Mutating a nanobody against a bS18 acetyltransferase

An arginine flanked by acidic and hydrophobic side chains marks this site on [ribosomal protein bS18]-alanine N-acetyltransferase from Alphaproteobacteria. All structures and outcomes here come from computation, not experiment.

Target sequence: MVNVYPFNIDTAPYAALERIHGLCFTESWDEDTFEAMLTVYGTYGVAITINEALEGFVLYRQPFDDAEILTICVNPKKENQGYGSRLIKSMLHYLKKPGKCFLEVSPKNTYAVKLYEKFHFKIIHTRKDYYEIGLDAYVMMRDI

Starting nanobody: EVQLVESGGGLVQAGGSLRLSCVASGIGQLPNYTAWYRQPPGNERDWVATITLISAEYADSVKGRFTVSRDNAKNTLYLQMNSLEPEDTATYYCWDIFRNIWGQGTLVTVSS

Predicted structure:
Amino acid sequence: MVNVYPFNIDTAPYAALERIHGLCFTESWDEDTFEAMLTVYGTYGVAITINEALEGFVLYRQPFDDAEILTICVNPKKENQGYGSRLIKSMLHYLKKPGKCFLEVSPKNTYAVKLYEKFHFKIIHTRKDYYEIGLDAYVMMRDI
Amino acid sequence: EVQLVESGGGLVQAGGSLRLSCVASGIGQLPNYTAWYRQPPGNERDWVATITLISAEYADSVKGRFTVSRDNAKNTLYLQMNSLEPEDTATYYCWDIFRNIWGQGTLVTVSS
């Protein structure tokens, strides 16, 4: 059974967030990092569970009118089953309107770039050598 | 490899001001999502302020007294600290949250 639900600093499944993020990224975040992020005003998440097991999430902020996506992560073994799309769709439903939603992403993360483009995010700027020399970041944006 | 170096700490009397700097060097840029933490003597690190892509956020204990800002041309994050109190005495750390990289810290001592 697939469930999608919001979380905040008090309800976040920290151990599971760390586990899934570790499956998605070589330089992943631990529980303390997730707590530090959720301490920042207006920070929330959306989780997706399959048979009560966390299999993906998105972490975002909307302190006022504008929003930003901090990370999105789906268990690599569960990719291409629409779970990333469900996470973004659910997050967009929770955003207050009107406003703009921003994110930064490596051009080399082609899965995430394609997912964001599907949801009408457009590249508005490229930060040269942002992550390291030779590794730029796209800044993407959509209207809410 | 990104390295973070804090500076600007020192001894100041209560009511005074200091500006701390966090300089990023190496092969990357200081990300838009960067924080200041502080560790009072004998205590755990406490969050002070975070600058993000879209806003700056502050702990309640420093709101109105501290201001975080960024100079992208210098790859530097600043913490302007005004109306300092003895309770602000701590080692101040800059944290690149996404890369999980901490600076070495700069000591601020506020005397009464």
């Amino acid at each position: 059974m697939v469930n999608v639900y919001p979380f905040n600093i008090d309800t976040a499944p920290y151990a599971a967030l760390e586990r899934i993020h570790g499956l998605c990224f070589t330089e992943s975040w631990d529980e303390d990092t997730f707590e530090a992020m959720l301490t920042v005003y207006g920070t929330y998440g959306v989780a997706i569970t399959i048979n009560e097991a966390l299999e993906g999430f998105v972490l975002y902020r909307q302190p006022f009118d504008d929003a930003e996506i901090l990370t999105i992560c789906v268990n690599p073994k569960k990719e291409n089953q629409g779970y990333g799309s469900r996470l973004i769709k659910s997050m967009l439903h929770y955003l207050k309107k009107p406003g703009k939603c921003f994110l930064e992403v490596s051009p080399k993360n082609t899965y995430a770039v394609k997912l964001y483009e599907k949801f009408h995010f457009k590249i508005i700027h490229t930060r040269k050598d942002y992550y390291e020399i030779g590794l730029d970041a796209y800044v993407m944006m959509r209207d809410i | 490899e990104v390295q973070l170096v804090e500076s600007g700490g020192g001894l100041v009397q209560a009511g005074g001001s200091l500006r701390l700097s966090c300089v990023a060097s190496g092969i990357g840029q200081l990300p838009n999502y960067t924080a200041w933490y502080r560790q009072p003597p004998g205590n755990e690190r406490d969050w002070v302020a975070t600058i993000t892509l879209i806003s700056a956020e502050y702990a309640d204990s420093v709101k109105g007294r501290f201001t975080v800002s960024r100079d992208n041309a210098k790859n530097t994050l600043y913490l302007q600290m005004n109306s300092l109190e003895p309770e602000d005495t701590a080692t101040y750390y800059c944290w690149d949250i996404f890369r999980n990289i901490w600076g070495q810290g700069t000591l601020v001592t506020v005397s009464s």

Numbering is sequential along each chain and follows no antibody scheme. Mutations are in the binder, and target residues are identified as such. Each mutant is compared with the parent sequence, the best design so far, which changes only when a mutant beats it.

Problem: Is T52P in CDR2 with F98M in CDR3 a predicted improvement or regression in binding?

Solution: A large regression. Proline still touches target R61 but lacks threonine's hydrogen bonds to target R61 and E68, and binder S55 loses its bond too. Methionine keeps phenylalanine's contacts, so proline is the likelier cause, though neither is isolated.

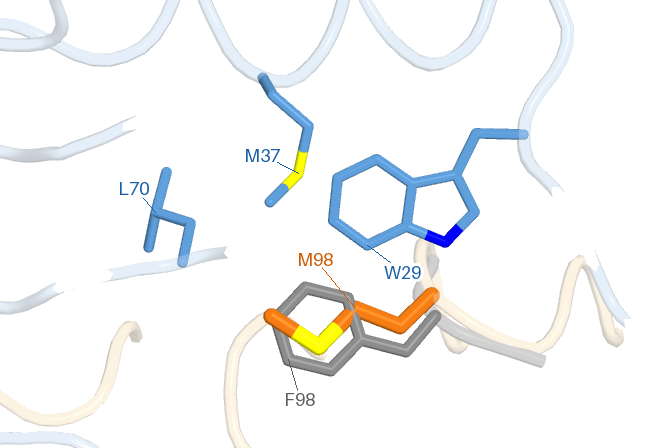
F98M beside target W29, M37 and L70, with the old side chain gray, the new one orange and target residues blue. These views use one predicted model apiece and draw its polar contacts as dashes; the discussion ignores those that don't recur across predictions.

Problem: Is E57D in CDR2 expected to bind less or more avidly than the parent sequence?

Solution: Less avidly. Aspartate keeps the salt bridge to target R61, but both it and binder T50 lose touch with target V40. Glutamate's extra reach seems to matter.

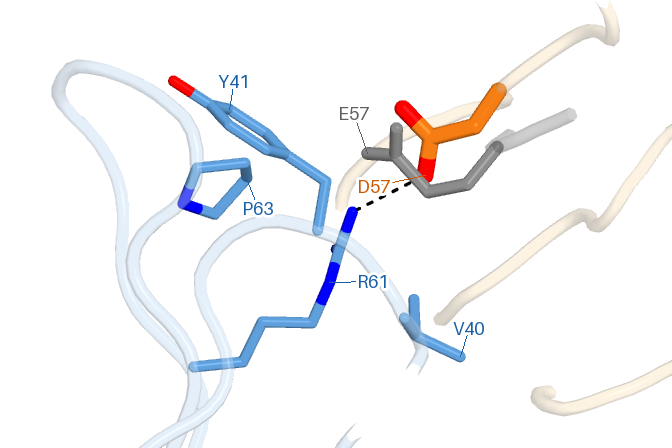
E57D with target V40, Y41 and R61.

Problem: Does R99Q in CDR3 at least match the parent sequence in predicted binding?

Solution: No, it falls far short. Arginine hydrogen bonds to the backbone of target Y130 and Y131, whereas the shorter, neutral glutamine finds no lasting contact.

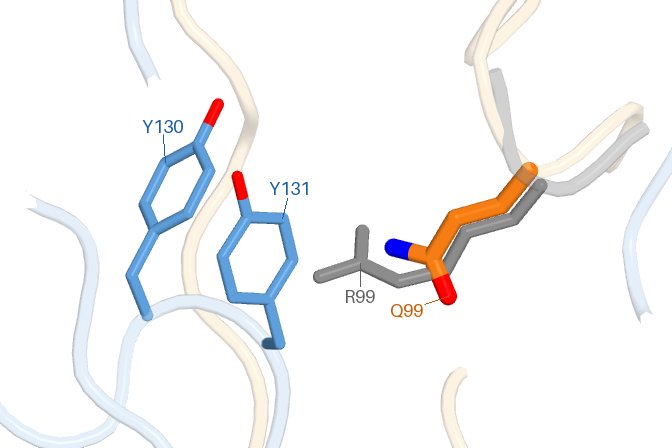
R99Q with target Y130 and Y131.

Problem: Do F98L and R99Y in CDR3 improve or worsen modelled binding?

Solution: They worsen it. Leucine keeps a backbone hydrogen bond to target W29 but gives up the ring's packing against target W29 and M37. Tyrosine retains arginine's bond to the target backbone at Y131, but not at Y130.

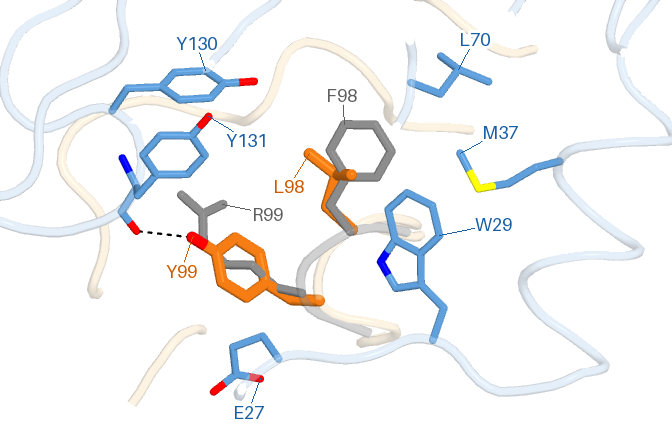
F98L and R99Y with target W29, M37, Y130 and Y131.

Problem: Is R99W predicted to bind less or more avidly?

Solution: Less avidly. Tryptophan lies against target E27 and Y131, but this packing apparently cannot replace arginine's hydrogen bonds to the target backbone.

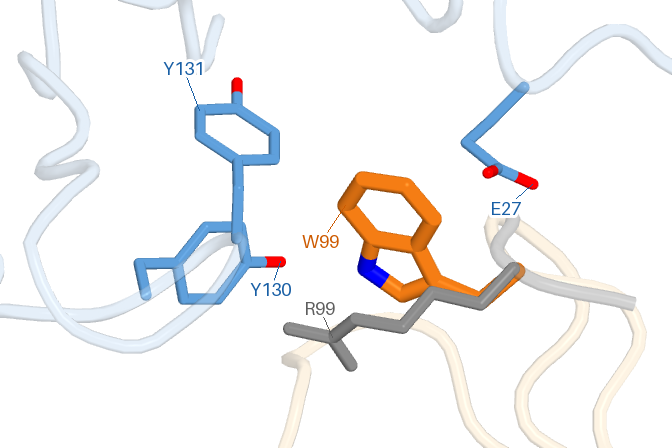
R99W with target E27, Y130 and Y131.

Problem: The parent sequence sets the bar for predicted binding. Does Y33F in CDR1 with L53F in CDR2 clear it?

Solution: Yes, and surpasses it. Tyrosine touches only target L70, while F33, without the hydroxyl, also meets target M37, V40 and R61. F53 keeps leucine's contact with target F102, adds target R127 and V139, and bonds through its backbone to target E68. Both rings plausibly fit these largely nonpolar surfaces better, though their contributions cannot be separated. This mutant becomes the parent sequence.

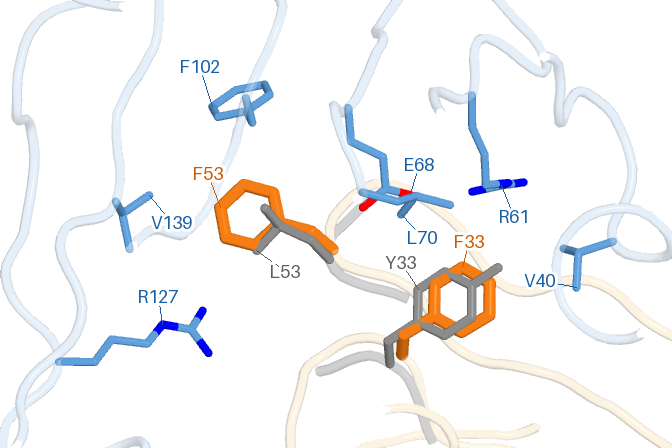
Y33F and L53F with target V40, L70, F102 and V139.

Problem: Is I27A in CDR1 with S55R in CDR2 a computed improvement or regression?

Solution: A large regression, with no reliable model of the complex. In the parent sequence, I27 rests on target I133 and S55 hydrogen bonds to target R61. Lost packing or repulsion between arginines could be responsible.

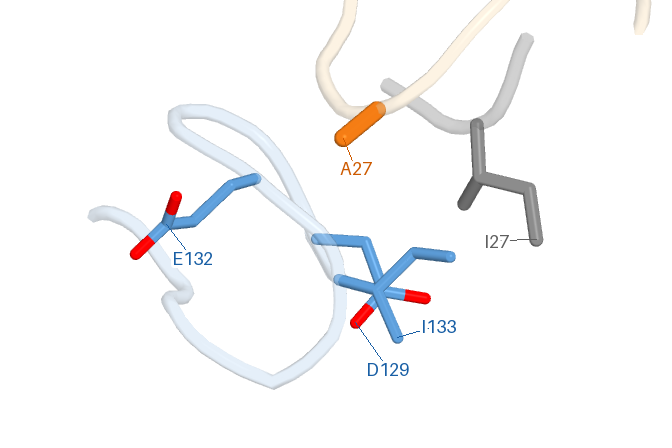
I27A with target D129, E132 and I133.

Problem: Is F33L in CDR1 with R99E in CDR3 expected to bind less or more avidly?

Solution: Far less avidly, and the binder cannot be placed with confidence. Leucine removes the ring lying against target M37, V40, R61 and L70. Glutamate cannot donate arginine's hydrogen bond to the target Y130 backbone. Either loss may contribute.

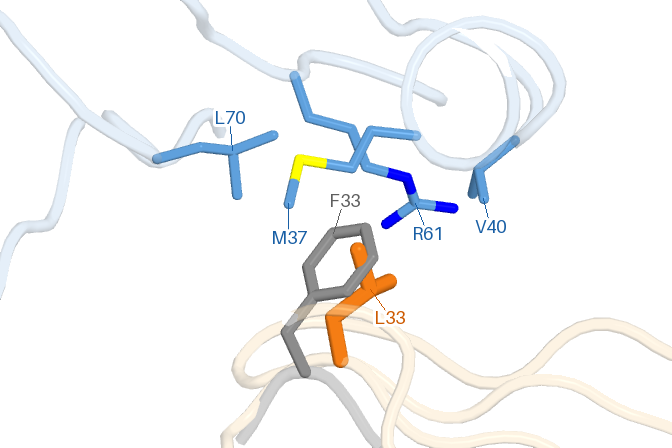
F33L with target M37, V40, R61 and L70.

Problem: Does T52V in CDR2 meet the parent sequence's standard of predicted binding?

Solution: No, it falls far short, and its bound position is uncertain. Valine resembles threonine in shape but lacks the hydroxyl, suggesting that the hydrogen bonds to target R61 and E68 anchor this loop. The earlier proline mutant fits that reading.

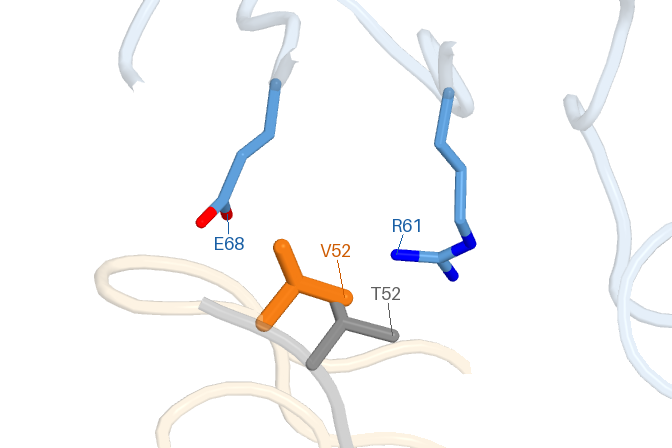
T52V with target R61 and E68.

Problem: In modelled binding, is E57Q in CDR2 an improvement or a regression?

Solution: A regression. Glutamine still touches target Y41 and adds a bond to its backbone, but loses target V40 and the salt bridge to target R61. Length without charge appears insufficient.

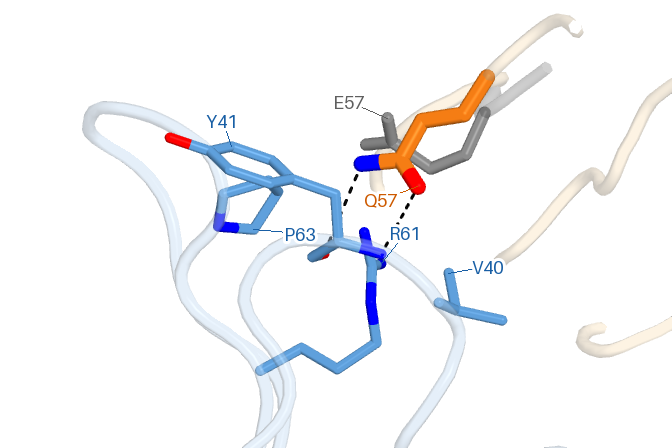
E57Q with target V40, Y41 and R61.

Problem: Is I97R in CDR3 predicted to bind less or more avidly?

Solution: Less avidly. Arginine keeps isoleucine's contact with target M37 and adds packing and a backbone hydrogen bond with target W29. However, binder F98 loses its packing on both, so the longer side chain seems to displace a useful neighbor.

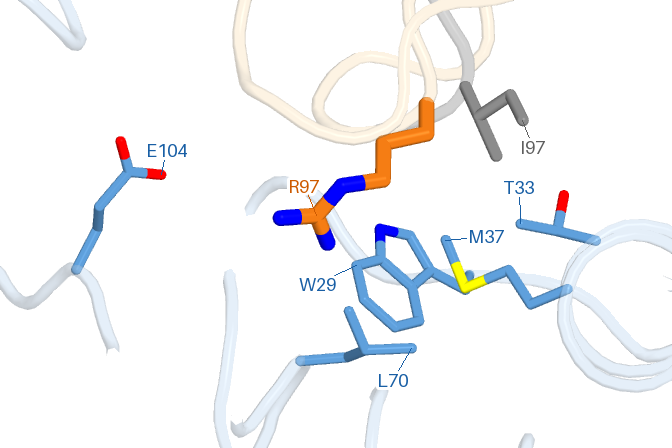
I97R with target W29, T33 and M37.

Problem: Is P31R in CDR1 with I54V in CDR2 computed to bind at least as well as the parent sequence?

Solution: Yes, it does better. Proline only grazes target Y130, whereas arginine's long side chain lies against target Y130 and Y131. The smaller valine gives up target F102, keeps target P63, D66, A67 and E68, and gains a backbone hydrogen bond to that glutamate. Either mutation may supply the gain, and both are carried forward.

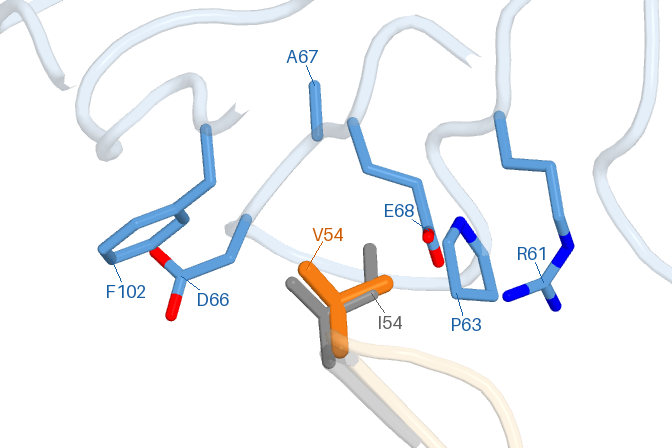
I54V with target P63, D66, A67, E68 and F102.

Problem: Do F53M and V54R in CDR2 bring a predicted improvement or regression?

Solution: A large regression. Both positions lose their packing and backbone bonds with target E68. Methionine trades target V139 for L103, and arginine touches only target F102, probably being too large for valine's niche.

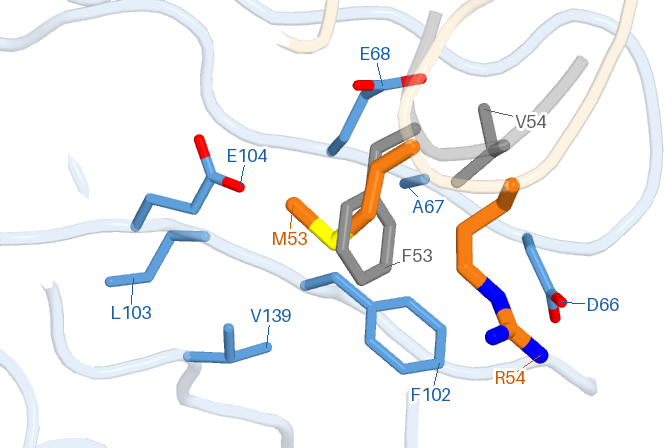
F53M and V54R with target D66, E68, F102 and V139.

Problem: In the current parent sequence, does E57D make expected binding less or more avid?

Solution: Less avid. Aspartate bonds to the target Y41 backbone but loses packing on target V40 and Y41, and this time the salt bridge to target R61 as well. It again seems too short.

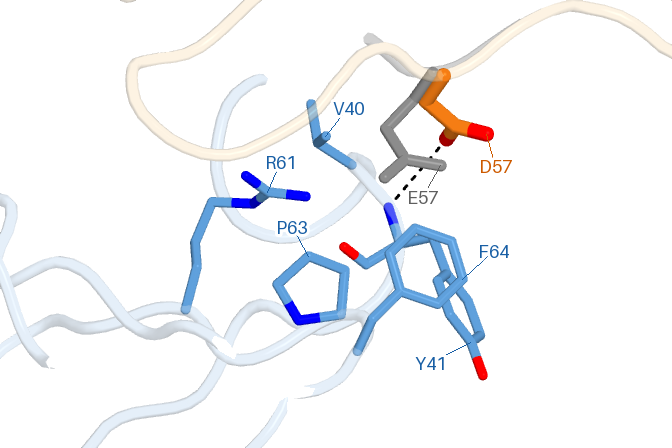
E57D with target V40, Y41, R61 and F64.

Problem: Does I27L with R31M, both in CDR1, reach the parent sequence's predicted binding?

Solution: No, it falls short. Leucine holds target I133 but loses target E132. Methionine packs against target Y130 and Y131 as arginine does, though without the charge. Contacts between CDR2 and target E68 also thin out, leaving no single clear cause.

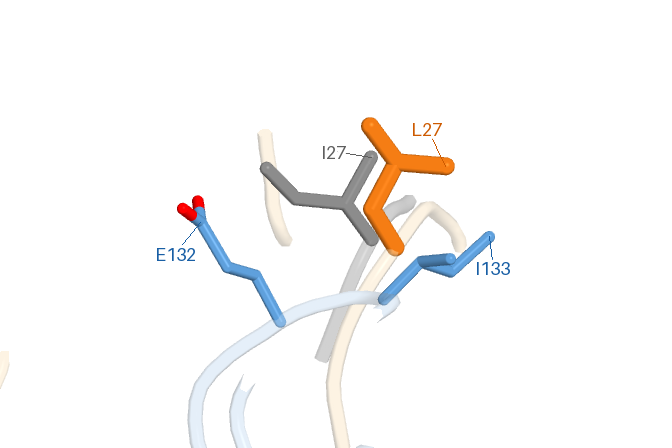
I27L with target E132 and I133.

Problem: Is F98L with N100T, both in CDR3, a modelled improvement or regression?

Solution: A large regression. Leucine keeps the packing on target W29 and M37 but loses the backbone bond to the former. Binder position 100 only skims the target before and after. Binder Q29 and N32 lose bonds to target R127 and Y130 respectively, hinting at a wider shift.

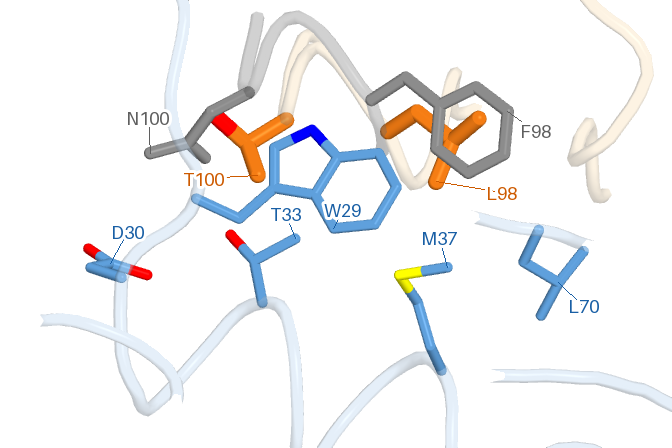
F98L and N100T with target W29, D30, T33 and M37.

Problem: Is I97A in CDR3 predicted to bind less or more avidly?

Solution: More avidly. Isoleucine presses on target M37, while alanine merely brushes the surface, so its own contacts do not explain the gain. Binder F33 and F53 shed some packing, but binder R31 gains a salt bridge to target E27, and binder S55 and W95 reach target P63 and T33 respectively. A small side chain may let the loops settle. The mutation is kept.

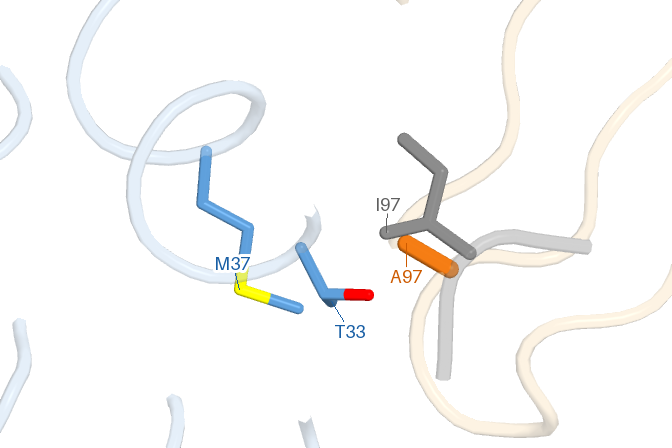
I97A with target T33 and M37.

The best design carries P31R, Y33F, L53F, I54V and I97A, and is predicted to bind far better than the starting nanobody.

Final sequence: EVQLVESGGGLVQAGGSLRLSCVASGIGQLRNFTAWYRQPPGNERDWVATITFVSAEYADSVKGRFTVSRDNAKNTLYLQMNSLEPEDTATYYCWDAFRNIWGQGTLVTVSS

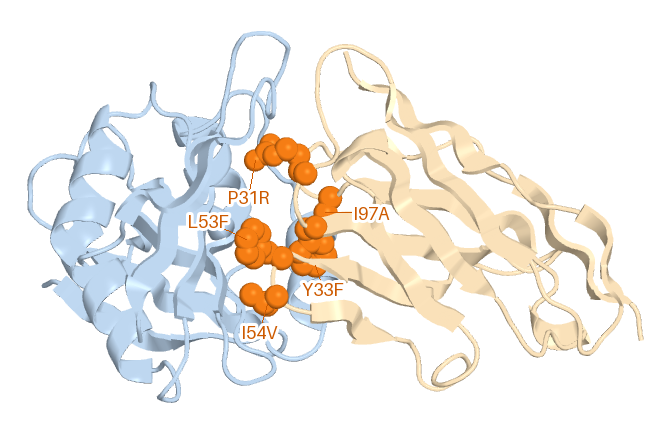
The final complex, with the target pale blue, the binder pale orange and the mutated side chains as orange spheres.

What does this target want from a binder? Around target R61 and E68, the predictions favor precise polar partners: a hydroxyl at binder position 52 and glutamate's length and charge at 57. Along the target loop from Y130 to I133, they favor arginine at binder position 99 and, on the evidence of paired mutations, isoleucine at 27 and arginine at 31.

Paired mutations also point to phenylalanine at binder positions 33, 53 and 98 for the nonpolar patches, and a compact hydrophobic residue at 54. Position 97 does best when small. The predictions discourage removing the hydroxyl at 52, shortening or neutralizing 57, replacing arginine at 99, and placing arginine at 97 or, less certainly, at 54 or 55.